Side-chain chemistry of a nanobody against a RelE/ParE family toxin

A surface that mixes hydrophobic side chains with arginines and lysines poses a chemical problem: a binder must cover the nonpolar groups without leaving nearby charges deprived of both water and partners. The site considered here, formed largely by beta strands, is such a surface. It belongs to a type II toxin-antitoxin system RelE/ParE family toxin from Rhodospirillales.

Target sequence: MKLVIESAALKALRKLPKADADALREKLKAFAADPYSKHGWAKAFAPGIGRIRHGDWRAIYRIDGGVLTVFVLKIGNRREIYR

Starting nanobody (VHH) sequence: EVQLLESGGGEVQPGGSLRLSCAASGFTVRNALLSWYRQAPGKQREWVSHIIYGDLTFYAESVKGRFTISRDNAKNTLYLQMSSLRAEDTAVYYCARHYEYNDELTTVWGQGTLVTVKP

This is the structural model for those sequences.
Amino acid sequence: MKLVIESAALKALRKLPKADADALREKLKAFAADPYSKHGWAKAFAPGIGRIRHGDWRAIYRIDGGVLTVFVLKIGNRREIYR
Amino acid sequence: EVQLLESGGGEVQPGGSLRLSCAASGFTVRNALLSWYRQAPGKQREWVSHIIYGDLTFYAESVKGRFTISRDNAKNTLYLQMSSLRAEDTAVYYCARHYEYNDELTTVWGQGTLVTVKP
Repeated sequence: MKLVIESAALKALRKLPKADADALREKLKAFAADPYSKHGWAKAFAPGIGRIRHGDWRAIYRIDGGVLTVFVLKIGNRREIYR
Repeated sequence: EVQLLESGGGEVQPGGSLRLSCAASGFTVRNALLSWYRQAPGKQREWVSHIIYGDLTFYAESVKGRFTISRDNAKNTLYLQMSSLRAEDTAVYYCARHYEYNDELTTVWGQGTLVTVKP
């Protein structure tokens, strides 16, 4: 499936350490190539929307019409409690 | 504790409009991942709409162009403006918040508000 990274997410990727950005891009590519397999680093919140994890980073994605779009990168932190 | 409370449901004629509200407590709606779902009697719960970071919005095809999701950060409230209502829109509507805690995905649901579109 086609991978699109929106401008806000692309700017955030450029700010990451290169190794983290490269690893996250590889996971995004792997997910786009085979989104129906289980990936330990990918979880869906709802139909066609979820997150892809690398380390403390989360890429928020949507699948629509055979296109995987990444909208935003967020820091997931074990010390933060999301209620 | 995270809580969501829906209101604004009621009876309406076909072609009519309603605005649903979802008051949030225990978190800030700003930049949260929030959804509306609906469930007609005897059917599975159906996704209606999302709003995500940056106020990007998404809609199911069945409601696109008729429903608008939004949030008011000052009131900590999520909305669903419904227009051009049809009989098939009759359902209990639920708001939901999706978040991640210790690498687990959690969804918190409201109790629902009934929308009835008269035949």

All structures and outcomes here come from computational prediction, with nothing measured in a laboratory. Numbering is sequential along each chain and follows no antibody scheme. Each variant is made from, and compared with, the current lead, initially the starting nanobody.

Variant 1. H98->L, in CDR3, is predicted to leave binding about the same. The histidine rests against target F45, and leucine keeps that contact although the binder shifts. This suggests that an aliphatic side chain can cover the phenyl ring about as well as an imidazole. The lead keeps H98.

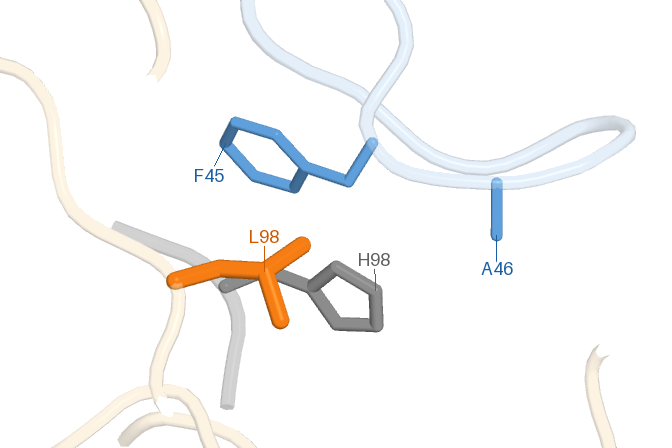
H98->L beside target F45 and A46, with the old side chain gray, the new one orange and target residues blue. The close-ups each come from a single predicted structure, whose polar contacts are dashed; the text goes by what most predictions agree on, which may be fewer bonds.

Variant 2. Together, E100->V and D103->G in CDR3 are predicted to weaken binding greatly. In the lead, E100 forms salt bridges with target R51 and R58, while D103 pairs with target R53 and R58 and makes a backbone hydrogen bond to K43. The variant cannot be placed reliably on the toxin. Removing these carboxylates from an arginine cluster is a plausible cause, though the blame cannot be divided between them.

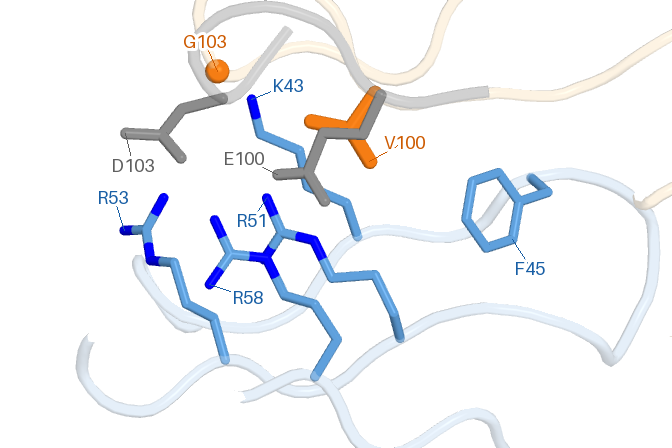
E100->V and D103->G, laid onto the earlier design's pose, with target K43, F45, R51, R53 and R58.

Variant 3. E100->S alone is predicted to weaken binding. Serine is short and neutral, unable to replace the salt bridges to target R51 and R58, and the binder's placement is again uncertain. Keeping D103 is apparently not enough to compensate.

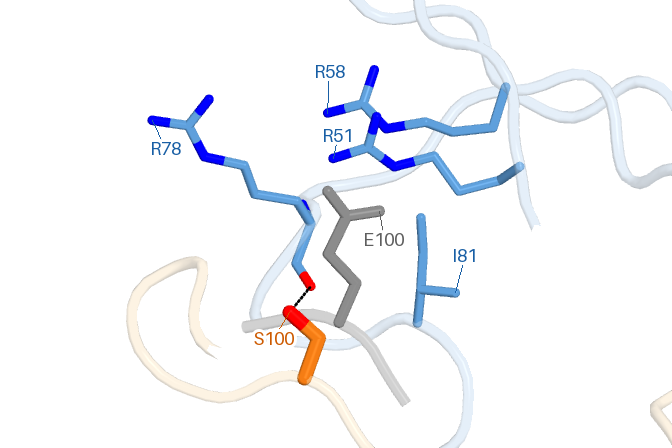
E100->S with target R51, R58, R78 and I81.

Variant 4. With D103->E, predicted binding is essentially unchanged. The longer acid retains the backbone hydrogen bond to target K43 but loses the salt bridges to R53 and R58, so those pairings appear dispensable here. D103 stays in the lead.

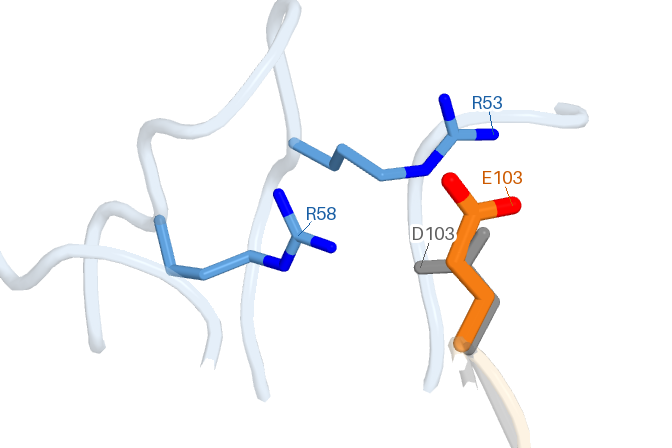
D103->E with target R53 and R58.

Variant 5. E100->I makes little difference to predicted binding. The salt bridges give way to packing against target F45, and the binder moves, bringing framework Y37 to target P47 while losing some CDR1 and CDR2 contacts. The new contacts may repay the lost charge pairing in a way that serine cannot. The lead retains E100.

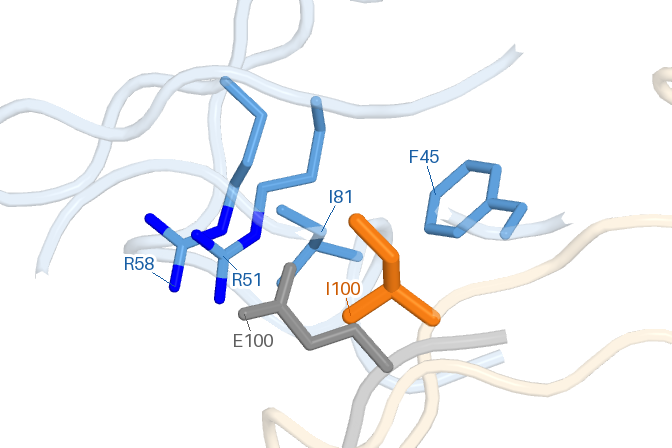
E100->I with target F45, R51, R58 and I81.

Variant 6. I52->D, in CDR2, is predicted to strengthen binding. Isoleucine touches target I49 and F71, whereas aspartate keeps only F71. As the binder shifts, its L33 moves from target F45 to F71, and its Y37 meets target A46 and hydrogen bonds to the backbone of P47. An acid is no obvious partner for a phenyl ring, so the benefit probably comes from this repositioning. The variant becomes the current lead.

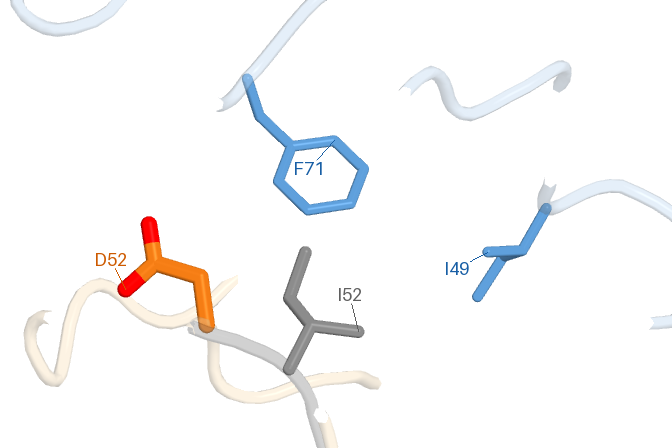
I52->D with target I49 and F71.

Variant 7. The CDR3 change L105->P is predicted to strengthen binding. Proline keeps leucine's contacts with target K43, F45 and R51, giving up A44. Nearby, binder E104 gains a salt bridge to target K43, and binder D103 trades its salt bridge with R53 for a backbone hydrogen bond to R51. Proline restricts the backbone and may hold the loop in a shape suited to these interactions. P105 joins D52 in the lead.

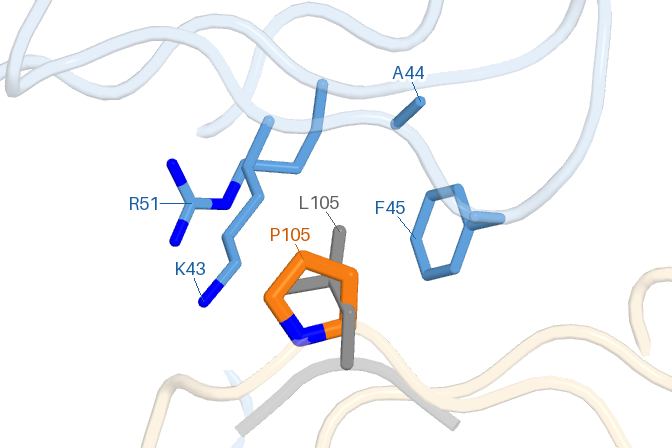
L105->P with target K43, A44, F45 and R51.

Variant 8. Combining D52->S with the reversal P105->L weakens predicted binding. Serine touches target F71 but not V72, which D52 also reaches in the current lead. Leucine regains target A44, while binder D103 loses its backbone hydrogen bond to R51. Given variant 7, removing the proline could explain the decline, so the effect of serine remains unresolved.

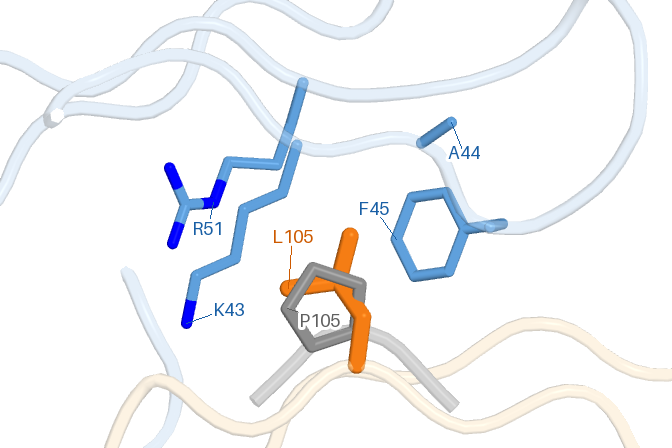
P105->L with target K43, A44, F45 and R51.

Variant 9. After F58->Y in CDR2, predicted binding holds steady. Either ring lies against target E6, R62 and F71, and the added hydroxyl finds no evident hydrogen-bond partner. The change is not carried forward.

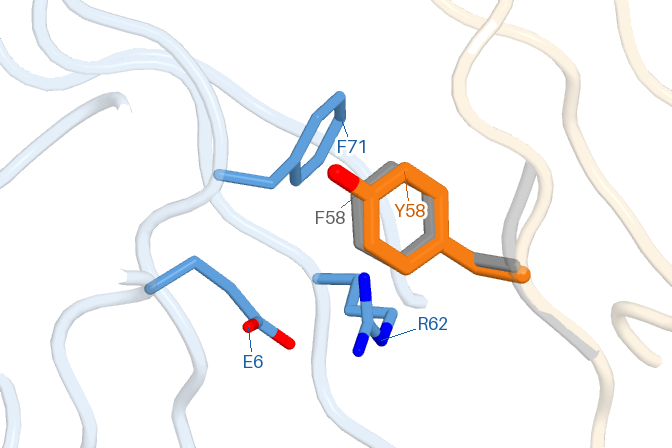
F58->Y with target E6, R62 and F71.

Variant 10. L33->P in CDR1 and Y99->P in CDR3 are jointly predicted to weaken binding. Position 33 moves from target F71 to F45, and position 99 exchanges a glancing contact with F45 for packing against K43. In the shifted complex, binder Y37 leaves target A46 and P47 and hydrogen bonds to the F45 backbone instead. Either proline might distort its loop, since rigidity helps only when it fixes a suitable shape.

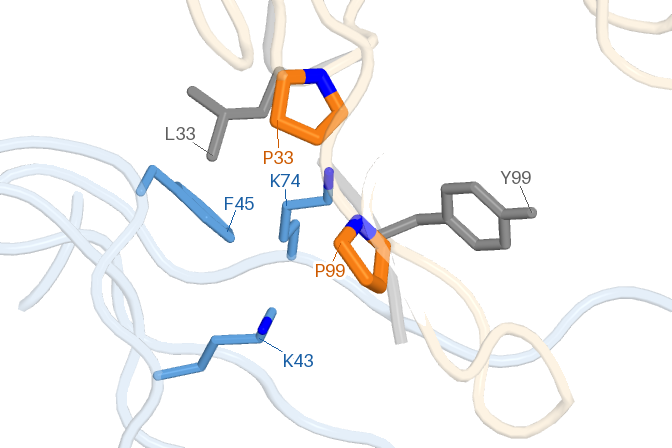
L33->P and Y99->P, with the old binder laid onto the new pose, near target K43, F45 and K74.

Variant 11. H50->E, in CDR2, is predicted to be roughly neutral for binding. Histidine contacts target I49, R62 and F71; glutamate keeps F71 and forms a salt bridge with R62. Target I49 loses contact with both this position and binder W47, which may cancel the value of the new charge pair. H50 remains.

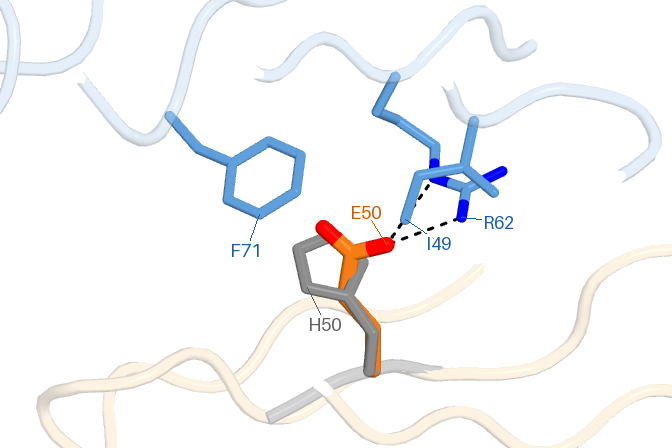
H50->E with target I49, R62 and F71.

Variant 12. Pairing H50->Y with Y99->M is predicted to weaken binding sharply. Tyrosine at 50 keeps target I49 and F71 but loses R62, while position 99 only grazes F45 before and after. Binder L33 also loses target F71, and binder W47 loses I49 and D64. The larger ring at 50 may disturb its neighbors, although neither change is tested alone.

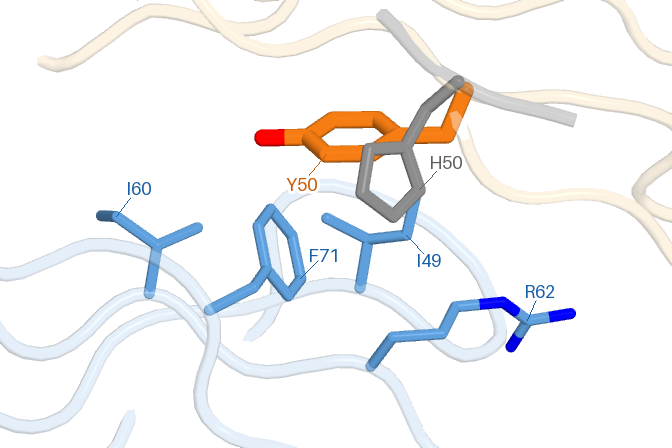
H50->Y with target I49, I60, R62 and F71.

Variant 13. D52->L with F58->T gives weaker predicted binding. Both positions still touch target F71, but 52 loses V72, and 58 loses E6 and R62, while the surrounding packing rearranges. A cost for leucine would fit the earlier preference for aspartate over isoleucine, but threonine may also contribute.

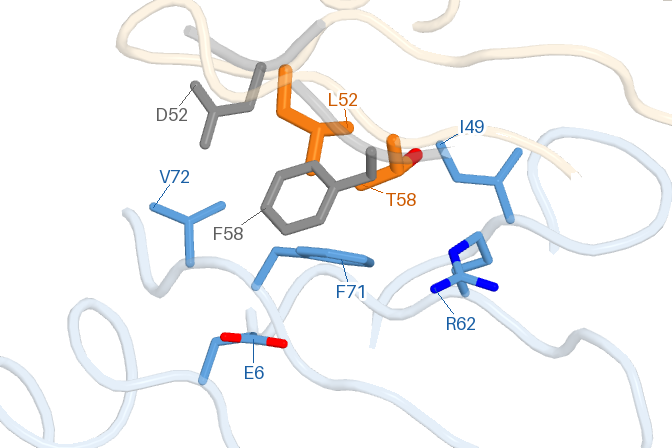
D52->L and F58->T with target E6, I49, R62, F71 and V72.

Variant 14. S35->I in CDR1, together with E100->D, is predicted to weaken binding severely. Position 35 stays in only marginal contact with target I49. The shorter acid at 100 preserves the salt bridges to target R51 and R58, but loses the packing against F45 and R58 and the backbone hydrogen bond to N77 that E100 makes in this lead. Binder Y37 also leaves target A46 and P47. Whichever change is responsible, charge pairing alone appears insufficient.

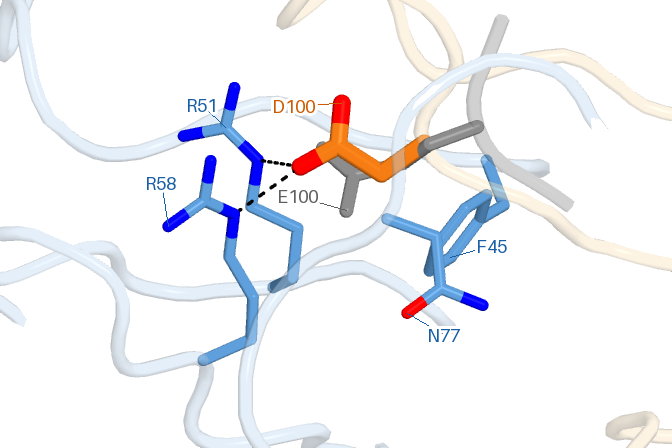
E100->D with target F45, R51, R58 and N77.

Variant 15. F58->A in CDR2 and Y101->D in CDR3 together are predicted to strengthen binding. Alanine gives up the ring's packing against target E6, R62 and F71 and merely brushes R62. Y101 scarcely reaches target N77, and D101 has no consistent partner. Binder H50 gains a hydrogen bond to target R62 and loses I49. These contacts do not clearly explain the gain, though extra negative charge near a basic surface may help. Both changes enter the lead.

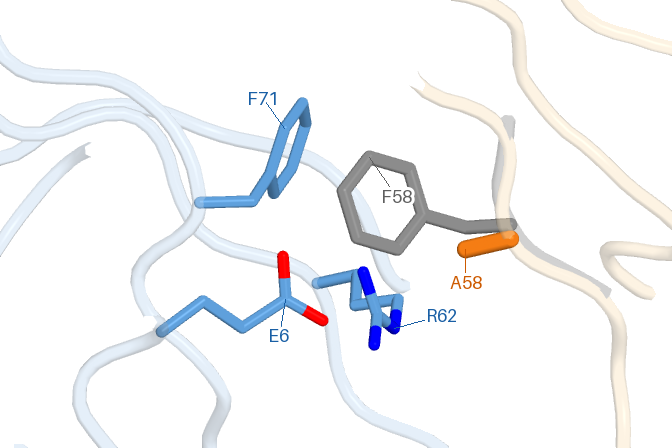
F58->A with target E6, R62 and F71.

Variant 16. The adjacent CDR2 changes D52->Y and Y53->F are predicted to weaken binding. Position 52 keeps target V72 but loses F71. Y53 lies against target I60, V72 and K74, whereas F53 makes no lasting contact, and binder E61 now sits close to the like-charged target D64. Added bulk at 52 or the missing hydroxyl at 53 could unsettle the loop.

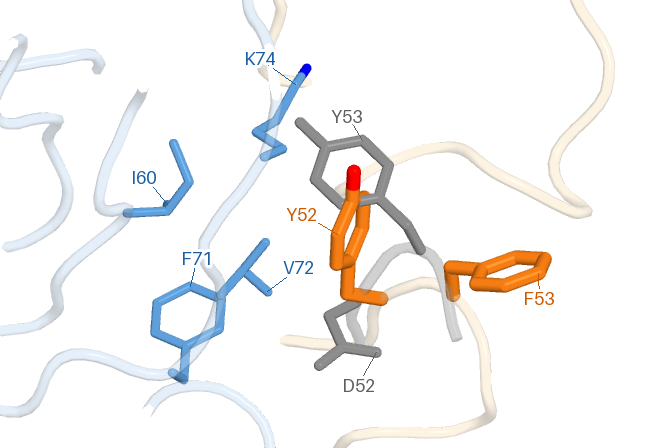
D52->Y and Y53->F with target I60, F71, V72 and K74.

The best design overall is variant 15, which carries I52->D, F58->A, Y101->D and L105->P. Its interface is modelled with confidence, and it is predicted to bind far more strongly than the starting nanobody.

Final sequence: EVQLLESGGGEVQPGGSLRLSCAASGFTVRNALLSWYRQAPGKQREWVSHIDYGDLTAYAESVKGRFTISRDNAKNTLYLQMSSLRAEDTAVYYCARHYEDNDEPTTVWGQGTLVTVKP

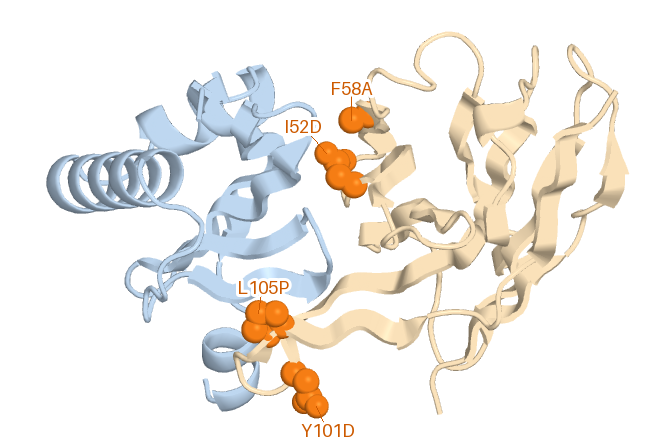
The whole final complex, with the target pale blue, the binder pale orange and side chains that differ from the start as orange spheres.

Against this toxin's basic patch, the predictions favor an acidic CDR3. Binder E100 pairs with target R51 and R58 while covering F45, D103 pairs with R58, and E104 with K43. Proline is preferred to leucine at 105. In the starting background, glutamate is tolerated at 103, as are leucine at 98 and isoleucine at 100, which both cover target F45.

Over the hydrophobic patch, the favored design places binder L33 and Y53 against target I60, with Y53 also reaching V72, and framework Y37 and W47 against target I49, with Y37 hydrogen bonding to the P47 backbone. Position 50 suits a polar partner for target R62, either histidine or glutamate, and 52 does best with aspartate. A ring at 58 is unnecessary, at least when alanine there accompanies D101.

The predictions argue against serine at 100 and against removing the acids at 100 and 103 together. They also disfavor prolines at 33 and 99, tyrosine at 50 with methionine at 99, isoleucine at 35 with aspartate at 100, and every tested pair that replaces D52, although these warnings apply to the combinations and not to each change alone.